A single phenylalanine stands out in the site we are looking at, the only aromatic ring in a mostly helical stretch of aliphatic, polar and charged residues. It belongs to an iron-sulfur cluster-binding protein from Staphylococcus, and our sequence may cover just one domain.

Here is the target: MAKKPIQRNAIIALAHFKEEDAIPDLKEVAENDPRPLIRATAFWAIGQIQGDLAKPYIMAHYENEDEEVQIEMLKGLEMRRDG

And here is the starting design, a minibinder of 94 residues: SDEMEELIEELEELKEEVKDDKDQKDALEKFIKQAKKVAKSGKKKDKEKLDKFFDKLIEKLGKKPKLAKIALRFLKIANKLVAANDEKVAAANS

Every structure and binding effect you will meet is a prediction, and nothing has been measured. We compare each mutant with the template, meaning the best design so far. At the outset, that is the starting design, which the prediction cannot place reliably on the target.

We begin with A68K+K76F, and computed binding goes down. Both replacements are in the binder's fourth helix, where one adds a long, charged side chain and the other trades a charge for a ring. Neither design has a trustworthy pose, so contacts cannot explain the result.

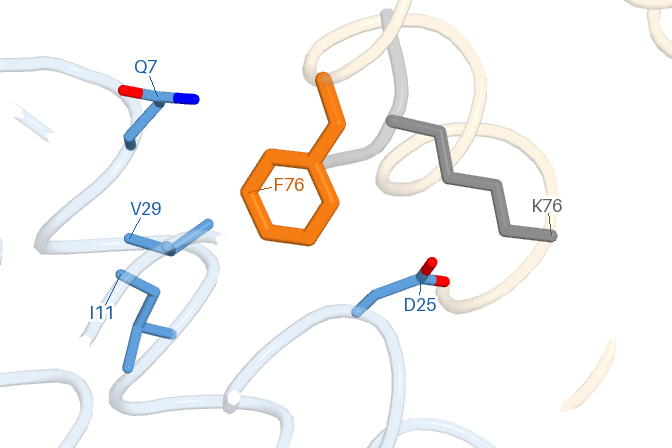
Replacement K76F with target Q7, I11, D25 and V29, showing the old side chain in gray, the new one in orange and target residues in blue. Here and below, any dashes link polar atoms that lie close in one sampled model; the text goes by what most predictions agree on, which may be fewer bonds.

L75Q+A78G also has a negative predicted effect. The same helix loses hydrophobic surface and gains a glycine, which tends to destabilize helices. Still without a dependable pose, we cannot tell which matters.

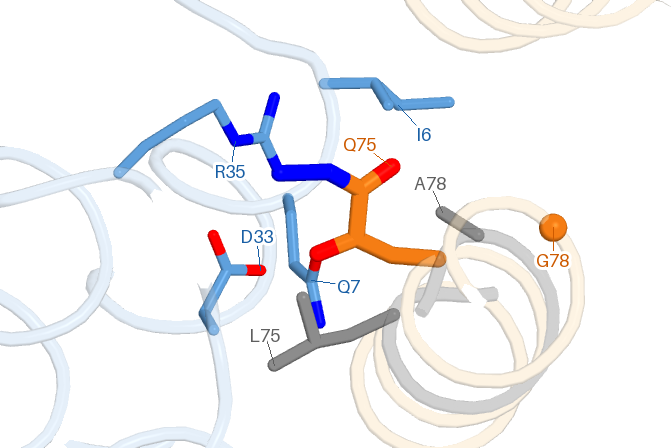
L75Q+A78G with target I6, Q7, D33 and R35, the old binder overlaid on the new pose.

With K47A, predicted affinity is higher. The binder now settles into a defined position, where the new alanine, in its third helix, just grazes target I6. So light a contact suggests that the benefit lies in removing a long, charged side chain from beside a hydrophobic one. This becomes the template.

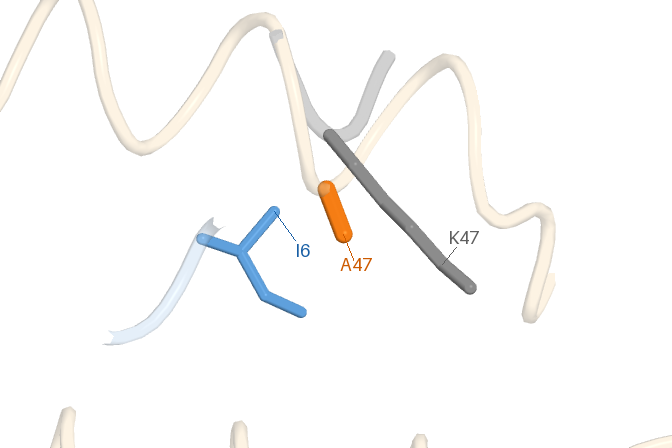
K47A beside target I6.

A47G+D51E gives a predicted loss, and the pose becomes uncertain again. In the template, binder A47 brushes target I6, while binder D51 rests against target I6 and N9 and hydrogen-bonds to the latter. Glutamate may overreach that bond, or glycine may loosen the helix. We keep the template.

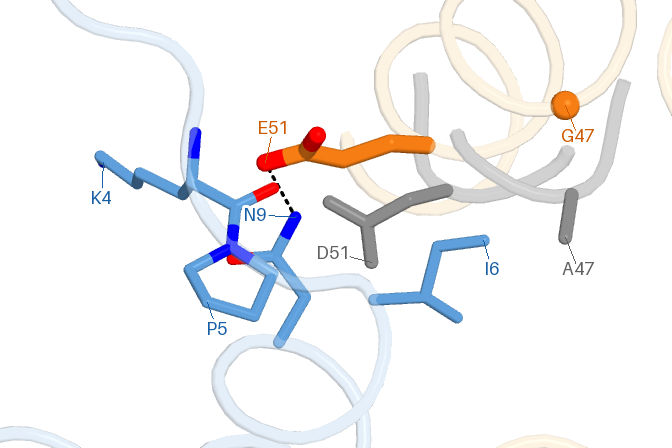
A47G+D51E with target K4, P5, I6 and N9.

For A71R+L72I, computed binding falls. In the fourth helix, binder A71 lies against target L14, and binder L72 against target D21, A22 and D25. The mutant has no reliable placement. Arginine seems an awkward neighbor for that leucine, though the altered branching at 72 could also contribute.

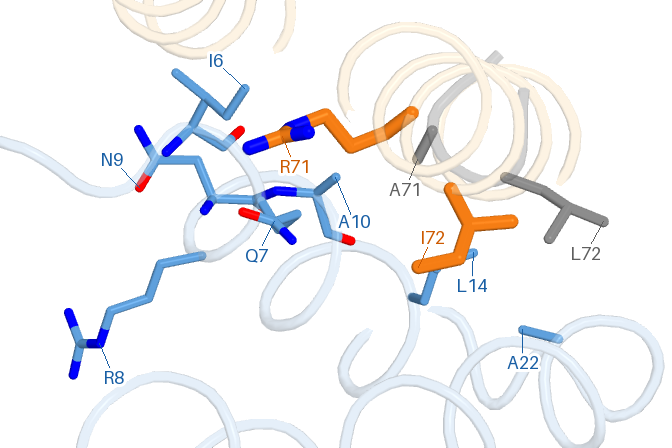
A71R+L72I overlaid on the earlier pose, with target I6, Q7, R8, N9, A10, L14 and A22.

The predicted effect of A68L+A78E is negative. Binder A68 sits against our phenylalanine, target F17, and binder A78 against target I6 and Q7. With both alanines enlarged, the pose is no longer dependable, perhaps because one or both spots lack room.

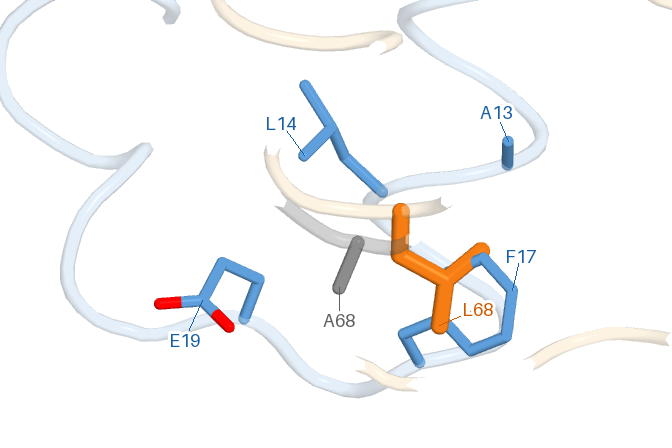
A68L overlaid on the earlier pose, with target A13, L14, F17 and E19.

K63I lowers predicted affinity. This lysine reaches from a binder loop to lie along target F17, and the mutant cannot be placed with confidence. Isoleucine might seem a natural partner for a ring, but it may lack the reach or flexibility needed from this loop.

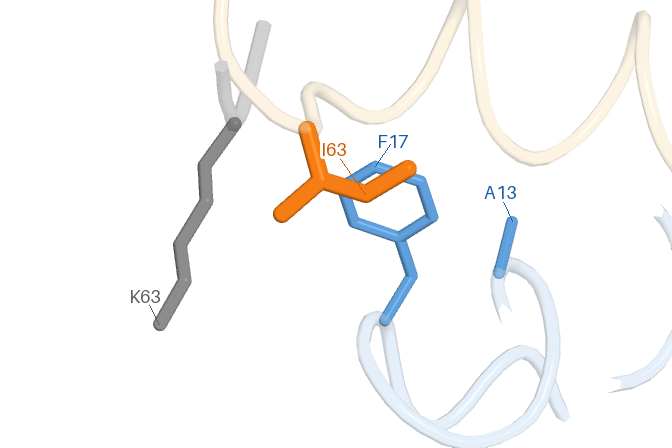
K63I overlaid on the earlier pose, with target A13 and F17.

A68R brings a large predicted loss. The alanine's contact with target F17 gives way to an uncertain pose. Here position 68 changes alone, and the result agrees with the paired lysine and leucine replacements: a long or bulky side chain probably crowds the ring.

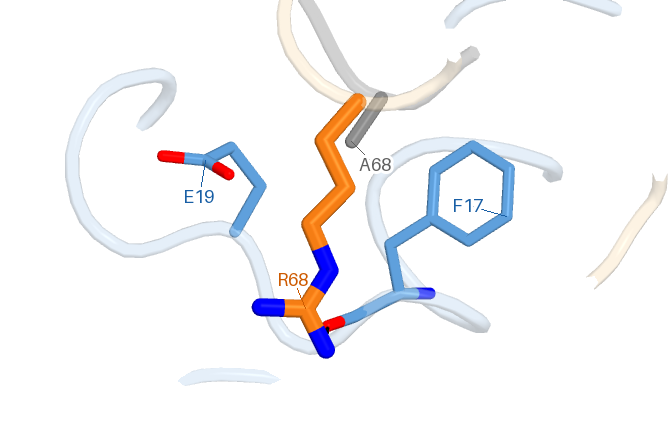
A68R with target F17 and E19.

With D55N+N79Y, computed binding drops sharply. Both original residues make only glancing contacts, binder D55 in the third helix with target N9, and binder N79 in the fourth with target Q7, D25 and V29. No credible pose remains. Tyrosine could be too large here, but we cannot separate the two replacements.

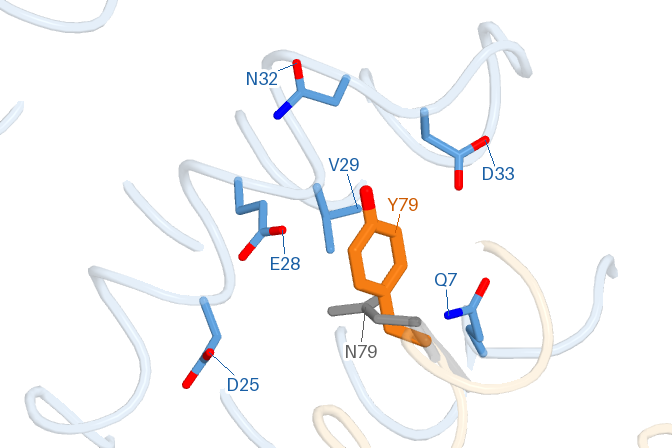
N79Y with target Q7, D25, E28, V29, N32 and D33.

I77A+N85Y produces a large predicted gain. Neither of these fourth-helix positions had a lasting contact with the target, and 77 still has none, but the new tyrosine lies against target I6. Elsewhere, binder E48 meets target K4, while binder D51 picks up target P5 and a hydrogen bond to the backbone of target R8. Binder F54 lets go of target A13, and binder K63 of target F17.

The grip thus shifts toward the target's N-terminal loop. A ring covering an isoleucine is a plausible reason, although the alanine could help indirectly. We carry both replacements into the template.

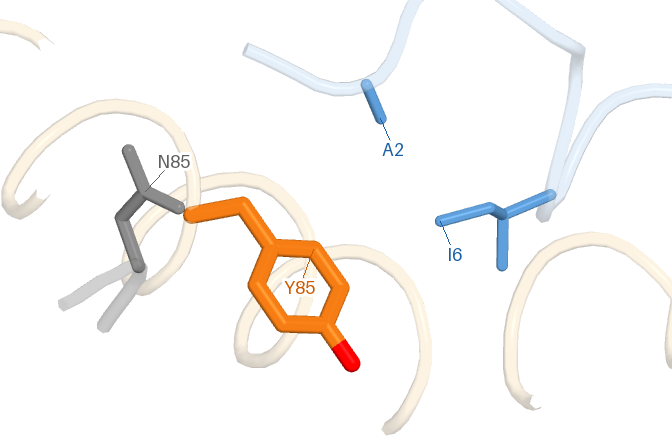
N85Y with target A2 and I6.

Predicted affinity is much lower for L75I. Binder L75 nestles among target Q7, I11, L14, D25 and L26, and with isoleucine the pose turns unreliable. The two side chains have the same atoms, but isoleucine branches closer to the backbone, so this pocket appears to select for shape as well as hydrophobicity.

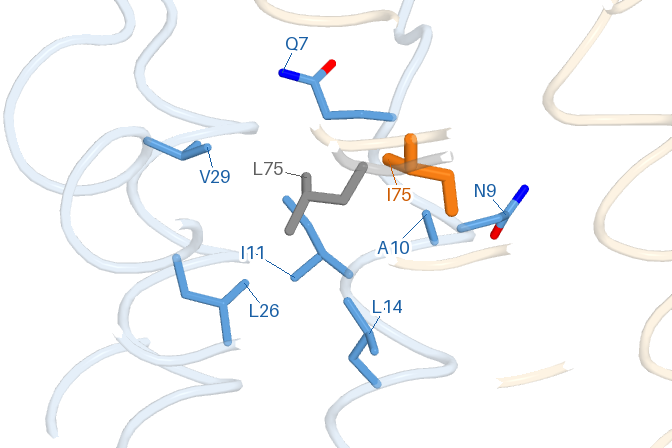
L75I overlaid on the earlier pose, with target Q7, N9, A10, I11, L14, L26 and V29.

D55R makes computed binding go up. The arginine rests against target N9, just as the aspartate did, and binder N79 actually loses a hydrogen bond to target Q7. The contacts offer no clear explanation. Arginine does favor helices more than aspartate or asparagine, which might help. It joins the template.

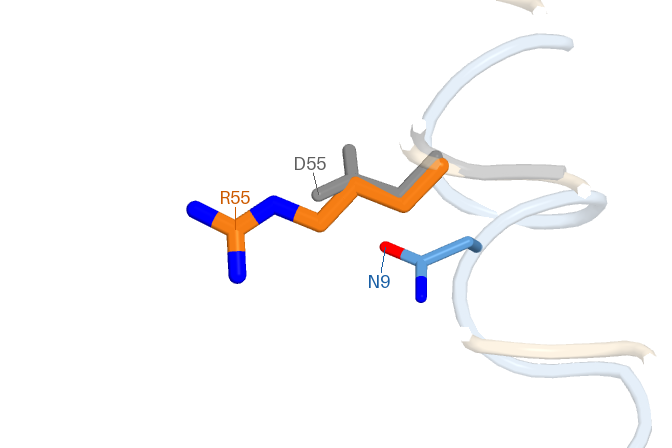
D55R beside target N9.

For K76S, the predicted effect is strongly negative. Binder K76 lies against target D25 and forms a salt bridge with it, whereas the serine mutant has no settled pose. Serine has neither the length nor the charge for that pairing, which probably helps anchor the fourth helix. The earlier phenylalanine could not supply the charge either.

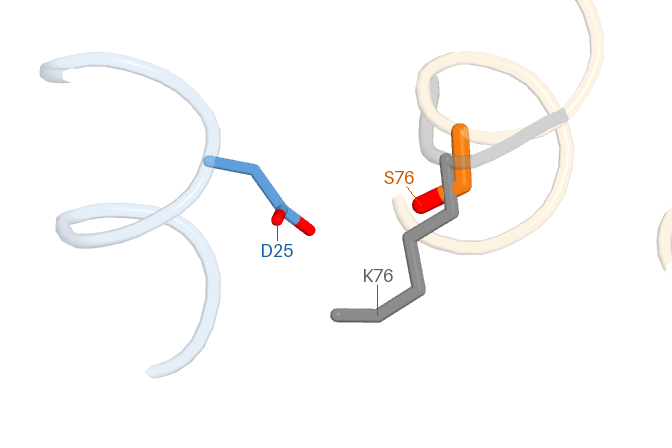
K76S beside target D25.

D86E+E87A yields a predicted gain. Toward the end of the fourth helix, binder D86 only skims target M1 and P34, while the longer glutamate makes fuller contact with P34. Position 87 has no persistent contact either way. The extra reach may help, as may alanine's preference for helices, and we take both forward.

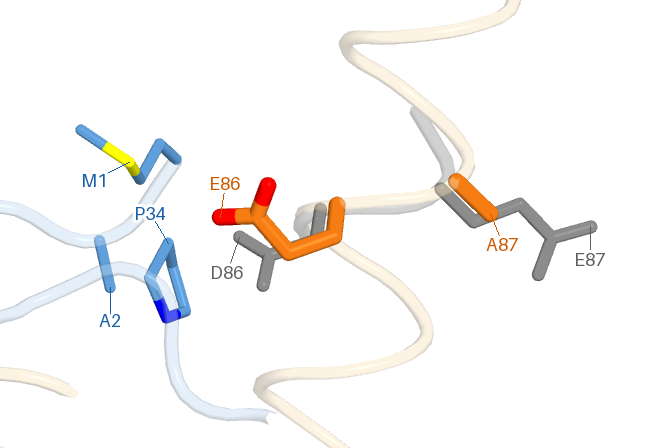
D86E+E87A with target M1, A2 and P34.

Computed binding goes down steeply with F74W+N79A. In the template, binder F74 covers target A10, and binder N79 hydrogen-bonds to the backbone of target D25. The mutant cannot be positioned reliably. Tryptophan may overfill the space, and alanine has no side-chain group to make that bond, so either could be responsible.

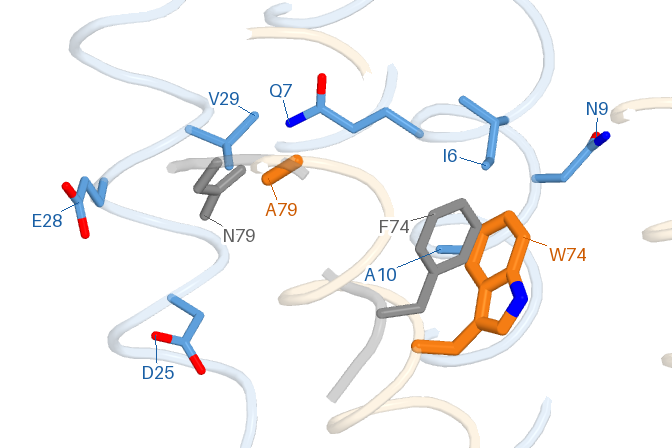
F74W+N79A with target I6, Q7, N9, A10, D25, E28 and V29.

A78V causes a large predicted loss, even though it keeps a pose. Where the alanine touches target Q7, valine touches both Q7 and I6. Binder F54, I58 and L75 gain contacts with target A13, F17 and A10, respectively. But binder A47, E48 and D51 lose theirs with target I6, K4 and P5. The extra bulk seems to pry the third helix away from the N-terminal loop, and the new contacts do not compensate.

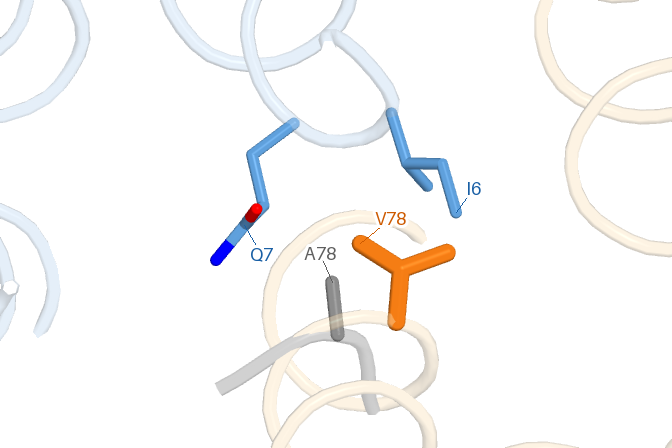
A78V with target I6 and Q7.

With K44I+Y85M, predicted affinity is far lower. Binder K44, in the third helix, lies against target A2, but the isoleucine finds no steady partner. Methionine at 85 turns to target M1, leaving the I6 that tyrosine covered. Binder V82 now reaches I6, while binder D51 loses its bond to the backbone of target R8. Again the hold on the N-terminal loop seems to suffer, though we cannot assign that to either replacement.

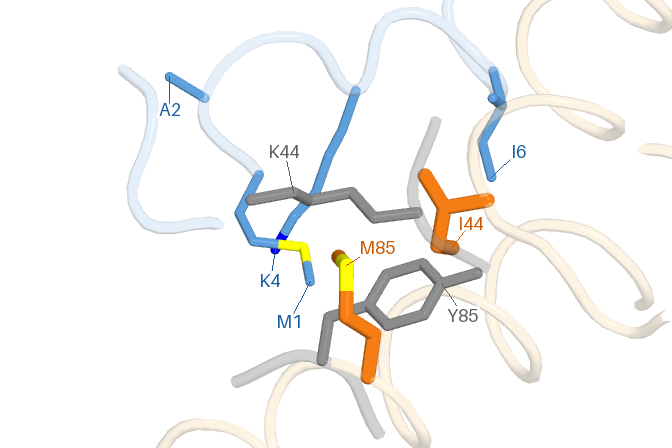
K44I+Y85M with target M1, A2, K4 and I6.

A68P leaves computed binding essentially unchanged. Proline sits against target F17 as alanine does, and binder I58 also reaches the ring. Proline is compact and often tolerated near the start of a helix, which fits our reading that this spot has little spare room. The template keeps its alanine.

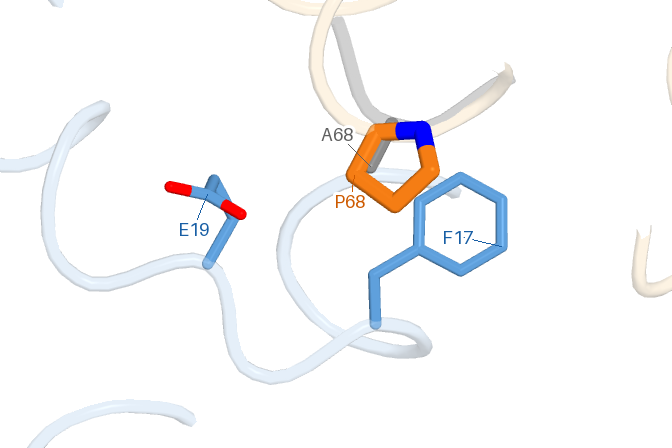
A68P with target F17 and E19.

That brings us to the best design overall, which carries K47A+D55R+I77A+N85Y+D86E+E87A. It has a confidently modelled interface, and its predicted affinity is far higher than at the start.

Its sequence is: SDEMEELIEELEELKEEVKDDKDQKDALEKFIKQAKKVAKSGKKKDAEKLDKFFRKLIEKLGKKPKLAKIALRFLKAANKLVAAYEAKVAAANS

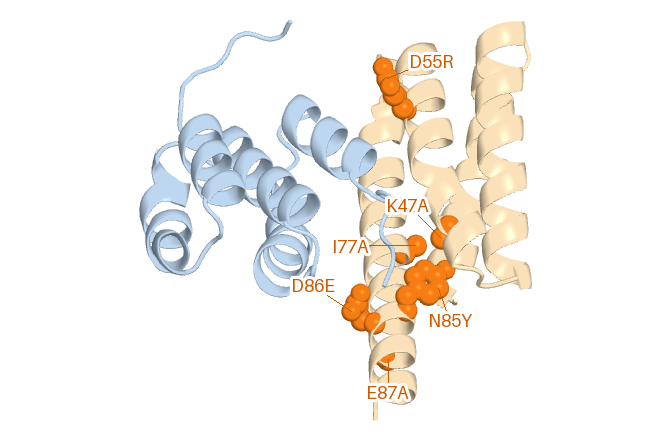
The whole final complex, with the target in pale blue, the binder in pale orange and side chains that differ from the start as orange spheres.

So what does this target want from a binder? The predictions favor two helices that share the work. On the binder's fourth helix, they favor leucine at 75, fitted among target I11, L14 and L26, and a long, positive side chain at 76 to pair with target D25. They favor compact residues at 68, against target F17, and at 78, against target Q7. The modelled interface also uses binder A71 on target L14, binder L72 on target D21 and A22, binder F74 on target A10, and binder N79 bonded to the target backbone, though these were only changed in pairs.

Around the target's N-terminal loop and the helix that follows, the predictions favor alanine at binder position 47 and arginine at 55, with the short aspartate at 51 retained for hydrogen bonds to target R8 and N9. Tyrosine at 85 over target I6 and glutamate at 86 against target P34 complete the favored arrangement, each having arrived with an alanine replacement whose share is unknown.

What the predictions advise against is added bulk at 68 or 78, branching near the backbone at 75, giving up the charge at 76, and trading away the hold on the N-terminal loop for contacts elsewhere.